# Side-chain swaps in a minibinder against an ACT domain-containing protein

The target is an ACT domain-containing protein from Bacteroidota.

Target sequence: MIKILGIKIIDRIKEAGLTQGVLSKHASVITTRMGFHEVTDEVCSREAYIIIHLNGDPSEYERLEKDLEVLGGIEIREMVFNSENEPQNNLPGSGNVEILGLLVERAPEVVISVQKIFTSYGCNIRTRLGVNEVFFGQPAGMIILELKGDIKQRLLLERDLKSLQKVHVRTMVF

Starting binder sequence: MKVYVEINLGGGNYFSRELELTPDSPDDPDDPDTVYVRVVAYDPDDPTKPIRVVDVYVPKDVL

The predicted pose of the binder on its target:
């Protein structure tokens, strides 16, 4: 089972150290940690987002999640990739930041189709992060998209990605 | 491990990096068992002004 945790840190100047401490304590279950933020002096720009890629025993995730839940000044969301048949429950974006997680099974036709969609919706993608992964013993790619722009366009991007076979789409909103 | 980072800077400008991370890559000063890379994108109109940071952490035992 692959799990992605999304963490919004409301004020990274105040809160990042405690969050980093918890993540370091649980480093054995984290395969990748990626963070992003804007650079400015303004308070609303002190927000930071951390994307944590977990791949292992779900019981070990529970301890990490409990330690995070007691911290103040953060919001936590999750994505789970455990079966190609799992229903995707999307709530419409109610927050300011939408993040898509894509688990892309590696095949040439799939990669080409995904790239065409990214090109078509380039204005709606603020940040794209990618790492190699293994999914049910096969090569895959994990792609994280920080979305921007009009919600109708973001929903069309999501729909078009979901129309592809061998592409598993999840979302989180902050 | 390969990590890809792409940032849309606006106005048709993009910043991208492909990182090849190995156990010999620079480590996190607070955790020597973790590889750490900071990627900084700068304002296309002012190359001295950073505008976006992406941090990547990967435990060495994953690499």
């Amino acid at each position: 089972m692959i799990k992605i945790l999304g963490i919004k840190i409301i004020d990274r100047i105040k809160e990042a150290g405690l969050t980093q401490g918890v993540l370091s304590k649980h480093a054995s279950v984290i395969t990748t940690r990626m963070g992003f933020h804007e650079v400015t002096d303004e308070v609303c720009s002190r927000e930071a987002y951390i994307i944590i890629h977990l791949n292992g025993d779900p019981s070990e995730y529970e301890r990490l999640e409990k330690d995070l839940e007691v911290l103040g000044g953060i919001e936590i969301r999750e994505m789970v990739f455990n079966s190609e048949n799992e229903p995707q429950n999307n709530l419409p974006g109610s927050g300011n930041v939408e993040i898509l997680g894509l688990l892309v099974e590696r095949a040439p036709e799939v990669v080409i189709s995904v790239q065409k969609i990214f090109t078509s919706y380039g204005c709606n993608i603020r940040t794209r992060l990618g790492v190699n992964e293994v999914f049910f013993g096969q090569p895959a790619g994990m792609i994280i998209l920080e979305l921007k722009g009009d919600i109708k366009q973001r929903l069309l991007l999501e729909r078009d990605l979901k129309s592809l076979q061998k592409v598993h789409v999840r979302t989180m909103v902050f | 491990m390969k990590v890809y980072v792409e940032i849309n800077l606006g106005g048709g400008n993009y910043f991208s990096r492909e990182l090849e991370l190995t156990p010999d890559s620079p480590d996190d000063p607070d955790d020597p068992d973790t590889v750490y890379v900071r990627v900084v994108a700068y304002d296309p109109d002012d190359p001295t002004k950073p505008i976006r940071v992406v941090d990547v952490y990967v435990p060495k035992d994953v690499l």

All structures and binding effects here are computed, and would need experiments to confirm them.

## Round 1: V54Y

By the model's reckoning, the V54Y variant is a stronger binder than the starting design. V54, on the binder's fourth strand, only grazes the target's G35, F36 and L129. Tyrosine packs against F36, T127 and L129 and hydrogen-bonds to T127. The likely explanation is that the ring fills space valine cannot reach, while its hydroxyl suits a polar neighbor. V54Y goes into the working design.

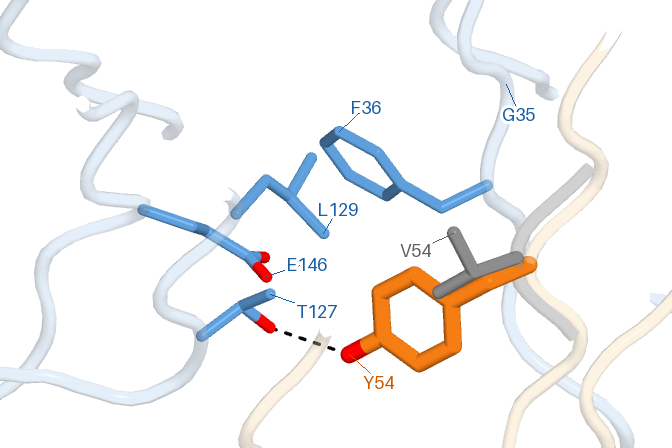
V54Y beside target G35, F36, T127 and L129, with the old side chain gray, the new one orange and target residues blue. These views use one predicted model apiece and draw its polar contacts as dashes; the discussion ignores those that don't recur across predictions.

## Round 2: I51T

If I51T is made, predicted binding is comparable. This fourth-strand residue pairs with target V39 through a backbone hydrogen bond, which threonine makes just as isoleucine does, so the side chain probably matters little. Binder Y14 also picks up a hydrogen bond to the backbone of target G122, with no evident benefit. I51 stays.

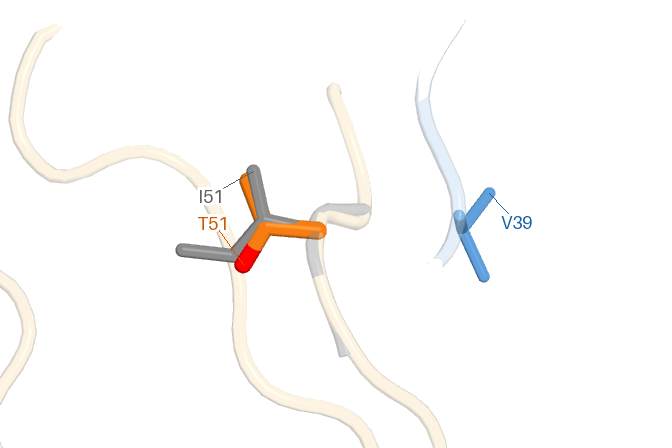
I51T next to target V39.

## Round 3: R52K

With R52K installed, the binder is expected to be far inferior. R52, also on the fourth strand, packs against target E38 and forms salt bridges with E38 and E146, despite the like charge of target R126 nearby. With lysine, the model cannot place the binder reliably. Positive charge alone is apparently not enough, perhaps because arginine's longer reach and broad guanidinium group are needed to span the glutamates. R52 stays.

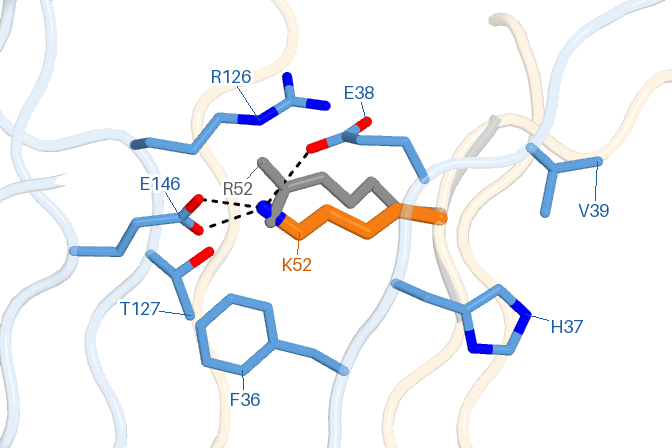
R52K among target residues including E38, R126 and E146.

## Round 4: E6D

Against the target, the E6D variant is predicted to perform worse than the working design. E6, on the binder's first strand, meets target R128 through backbone pairing, packing and a salt bridge. Aspartate keeps all of these, so the contacts don't explain the loss, though a shorter side chain may meet the arginine at a poorer angle. E6 stays.

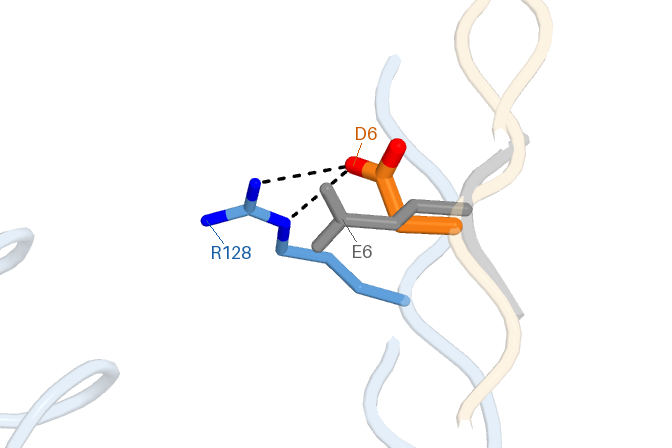
E6D next to target R128.

## Round 5: E6K and R52Y

The model rates the E6K and R52Y variant a much weaker binder than the working design. It yields no trustworthy bound structure, so there are no new contacts to inspect. Lysine would put a positive charge against target R128, and tyrosine cannot form salt bridges with target E38 and E146. Either could hurt, and this round cannot separate them. Neither is kept.

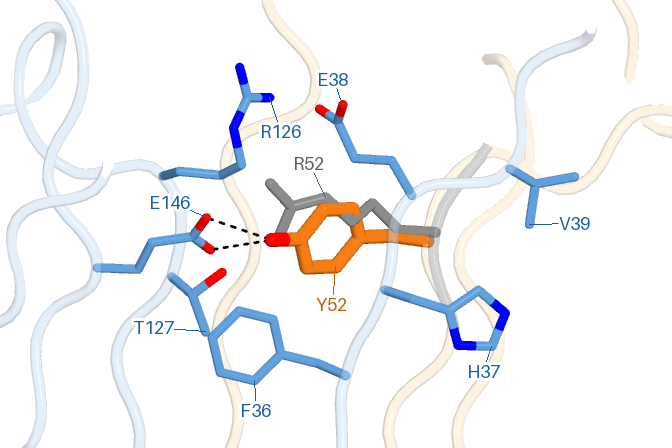
The R52Y swap of this pair, near target E38, R126 and E146.

## Round 6: Y4D

If Y4D is made, binding is likely to be about the same in the prediction. On the first strand, Y4 packs against target R128 and G130, hydrogen-bonds to R128 and pairs with the G130 backbone. Aspartate retains only the backbone pairing, and binder P50 also loses its packing against target V39. That suggests the backbone does the useful work at position 4. Y4 stays.

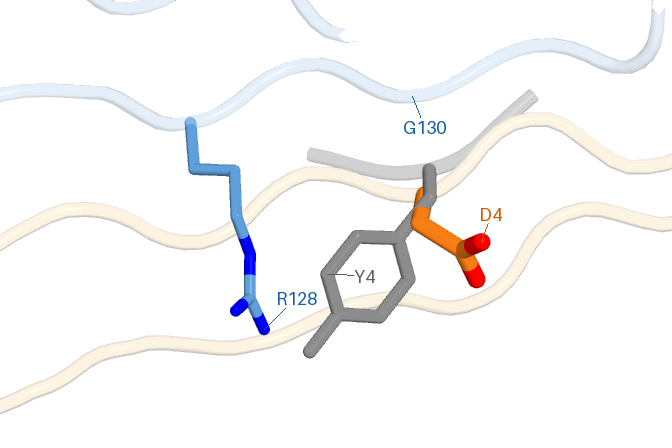
Y4D beside target R128 and G130.

## Round 7: D61R

With D61R installed, the design is modelled as a superior binder. D61 sits in the binder's C-terminal loop and has no lasting contact with the target. Arginine reaches over to pack against target S28 and hydrogen-bond to the backbone of A27, S28 and I30, where a short helix runs into a loop. Backbone carbonyls at a helix end suit a positive hydrogen-bond donor much better than an acid, which plausibly accounts for the gain. D61R joins the working design.

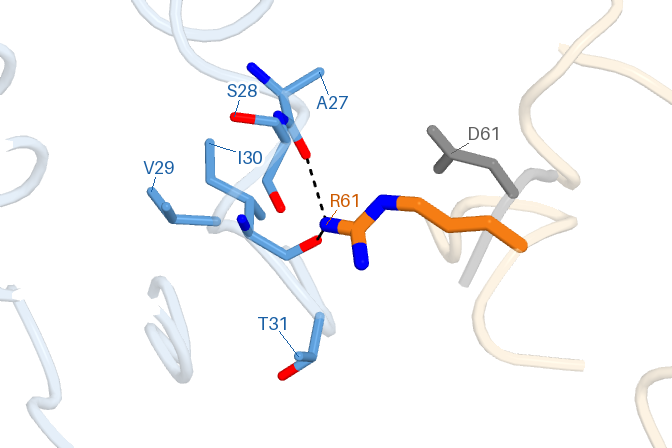
D61R alongside the target stretch from A27 to T31.

## Round 8: V3L and K49E

The variant carrying V3L and K49E is computed to perform worse than the working design. On the first strand, V3 packs against target V131, whereas leucine only brushes G130 and V131. In a binder loop, K49 forms a salt bridge with target D41, while glutamate finds no consistent partner. Binder N8 gains a hydrogen bond to the backbone of target I125, evidently too little to compensate. Either swap could be responsible, and both are dropped.

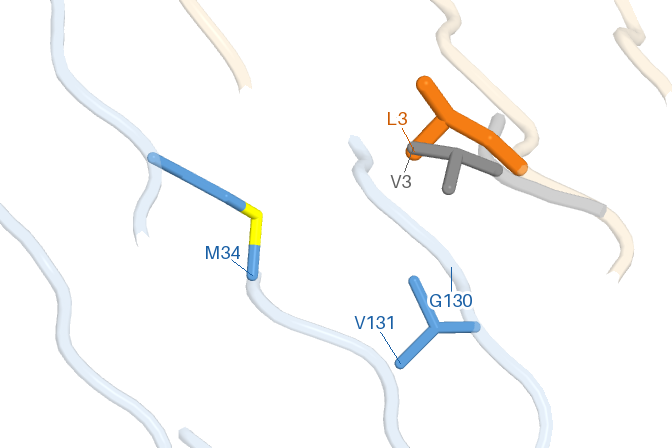
The V3L swap of this pair, near target M34, G130 and V131.

## Round 9: S25T

By the model's estimate, the S25T variant is as good a binder as the working design. Position 25 is in a binder loop where neither serine nor threonine keeps contact with the target, so an extra methyl group has little to act on. A salt bridge appears between binder D28 and target R33 without shifting the outcome. S25 stays.

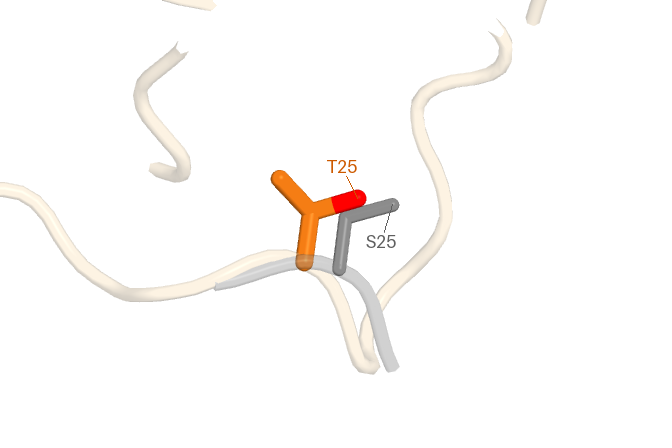
S25T, with no target residue close enough to be drawn.

## Round 10: V3L

If V3L is made alone, binding is expected to be comparable. Valine's packing against target V131 again gives way to a glancing contact with G130 and V131, and the interface tolerates it. This points to K49E as the likelier cause of the loss in round 8, since it trades a salt bridge with target D41 for a like charge. V3 stays.

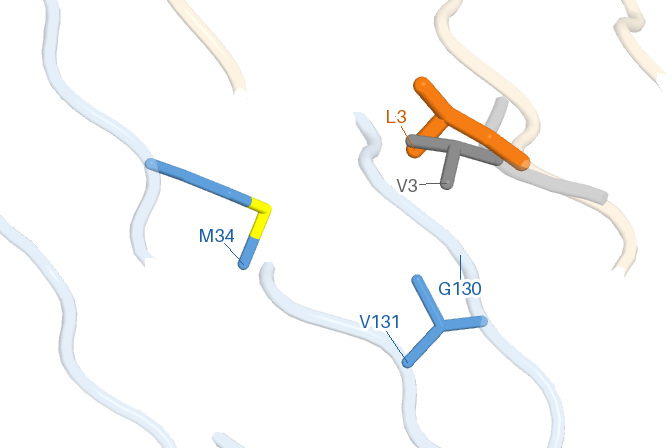
V3L near target M34, G130 and V131.

## Round 11: V3Y and D55E

With V3Y and D55E installed, the design is predicted to be an inferior binder. Tyrosine keeps valine's packing against target V131 and adds packing and a hydrogen bond with T32. On the fourth strand, glutamate preserves D55's backbone pairing with target G35. The contacts offer no reason for the decline, and neither swap can be singled out. Both are dropped.

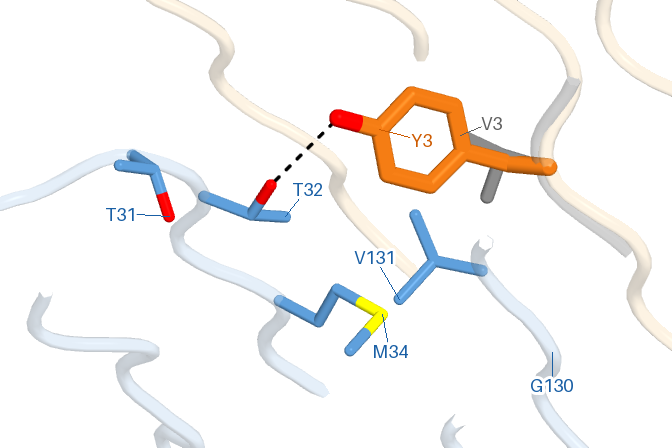
The V3Y swap of this pair, near target residues including T32 and V131.

## Round 12: R52H

Against the target, the R52H variant performs far worse than the working design in the model. Here R52 packs against target E38 and R126, forms salt bridges with E38 and E146, and hydrogen-bonds to T127. Histidine keeps only the packing against E38. Being shorter and mostly uncharged, it probably cannot engage the glutamates as arginine does. R52 stays.

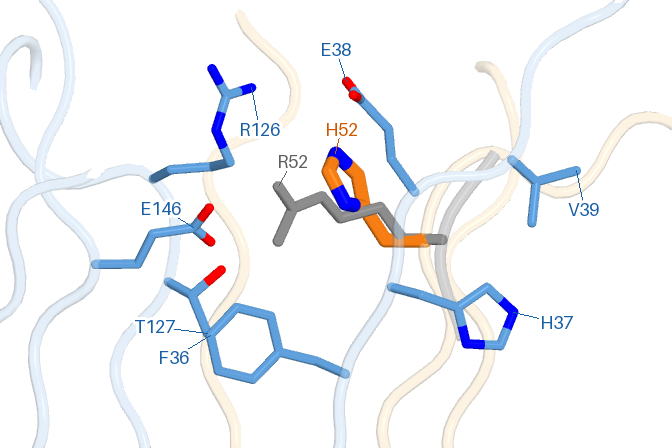
R52H among target residues including E38, R126, T127 and E146.

## Round 13: P50L and R52E

By the model's reckoning, the P50L and R52E variant is a far weaker binder than the working design. P50, in the loop before the fourth strand, normally packs against target V39, but this variant has no dependable docked position. Glutamate at 52 would face the acidic target residues E38 and E146, making it the natural suspect, although P50L is not tested alone. Neither is kept.

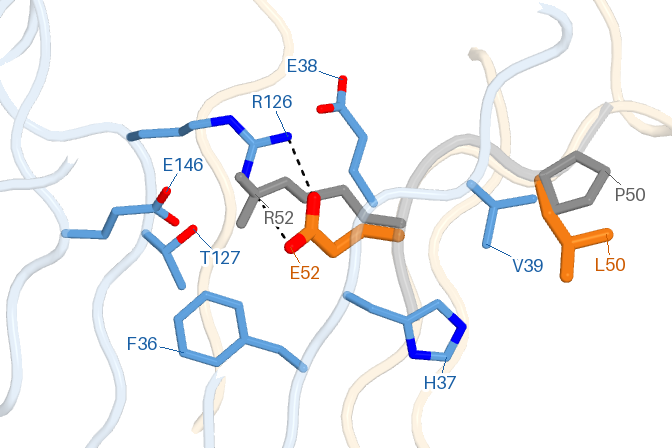
R52E and P50L near target E38, V39, R126 and E146.

## Round 14: R61F

If R61F is made, predicted binding is poorer. Phenylalanine only skims target A27, S28 and I30, and its side chain cannot replace arginine's hydrogen bonds to their backbone. Together with round 7, this suggests the site rewards a long hydrogen-bond donor, and that bulk is no substitute. R61 stays.

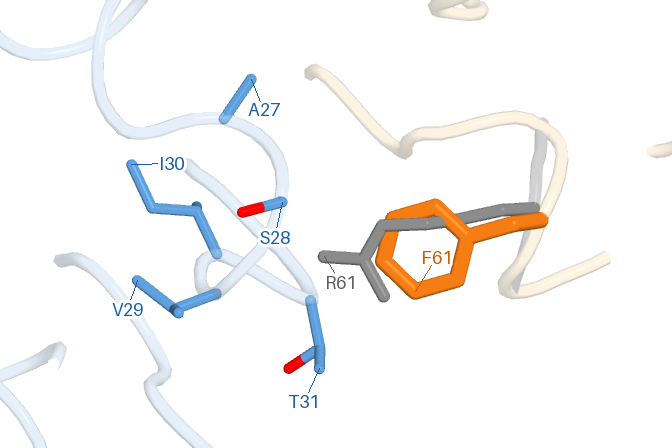
R61F alongside the target stretch from A27 to T31.

## Round 15: R52Y

With only R52Y installed, the binder is expected to be greatly inferior. Tyrosine still packs against target E38 and R126, but the salt bridges and the hydrogen bond to T127 are gone, as is binder P50's packing against target V39. So R52Y is enough for a large loss without round 5's E6K. With lysine and histidine also faring badly, the site seems to need arginine's charge and shape together. R52 stays.

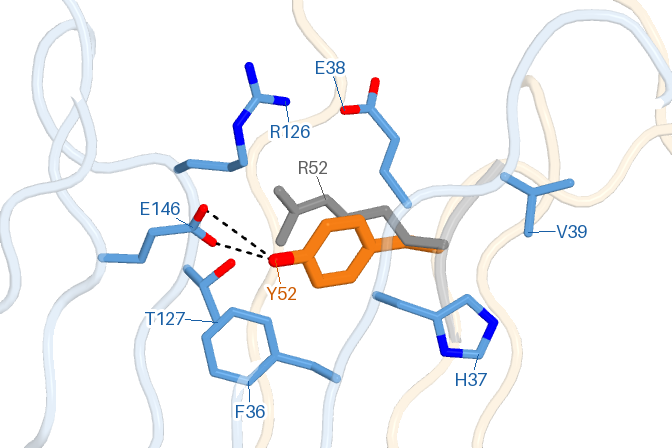
R52Y among target residues including E38, R126, T127 and E146.

## Round 16: Y4L and Y54S

The variant with Y4L and Y54S is predicted to perform much worse than the working design. Leucine keeps the backbone pairing with target G130 and packs against R128. Serine hydrogen-bonds to the backbone of target G35, but gives up Y54's packing against F36, T127 and L129 and its hydrogen bond to T127. Rounds 1 and 6 make the lost ring at 54 the likelier cause, though neither swap is isolated. Both are dropped.

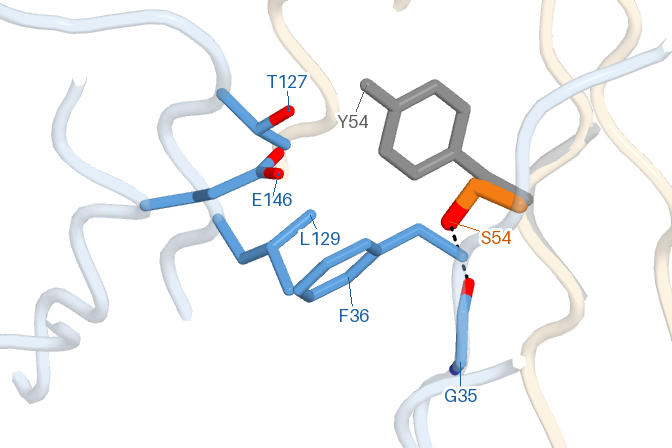
The Y54S swap of this pair, beside target G35, F36, T127 and L129.

## Round 17: V5I and V56I

The model rates the V5I and V56I variant a stronger binder than the working design. On the first strand, V5 packs against target L129, while isoleucine packs against T127 instead. On the fourth, position 56 rests against target M34 before and after. Binder Y14 also gains a hydrogen bond to the backbone of target G122, though this brought no benefit in round 2. Isoleucine keeps the beta branching that suits a strand and may fill the interface more snugly, but the credit cannot be divided. Both swaps are kept.

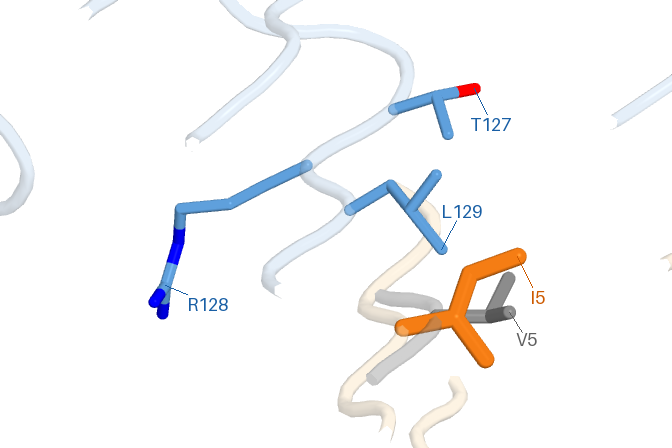
The V5I swap of this pair, near target T127, R128 and L129.

## What this target wants from a binder

The best design carries V5I, V54Y, V56I and D61R, and is predicted to bind far better than the start, with a confidently modelled interface.

Final binder sequence: MKVYIEINLGGGNYFSRELELTPDSPDDPDDPDTVYVRVVAYDPDDPTKPIRVYDIYVPKRVL

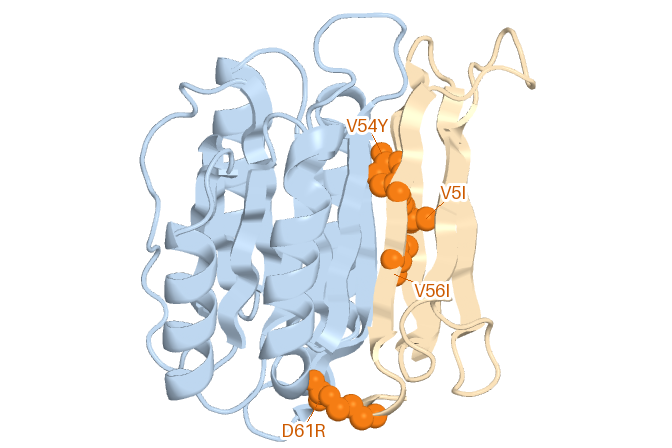
The whole final complex, with the target pale blue, the binder pale orange and side chains that differ from the start as orange spheres.

The predictions favor a binder that pairs backbone to backbone with the target along two edges: its first strand with target R126, R128 and G130, and its fourth with R33, G35, H37 and V39.

On that frame, they favor arginine at binder position 52 against target E38 and E146 most sharply, since every replacement tried costs heavily. They also favor tyrosine at 54 against target F36 and T127, arginine at 61 for the backbone of target A27, S28 and I30, and glutamate over aspartate at 6, facing target R128. Isoleucines at 5 and 56 help as a pair, and lysine at 49 looks worth keeping near target D41.

The modelled interface tolerates V3L, Y4D, S25T and I51T but gains nothing from them. The predictions argue against replacing R52, shortening E6, putting an acid or phenylalanine at 61 and, less directly, shrinking Y54 or reversing the charge at 49.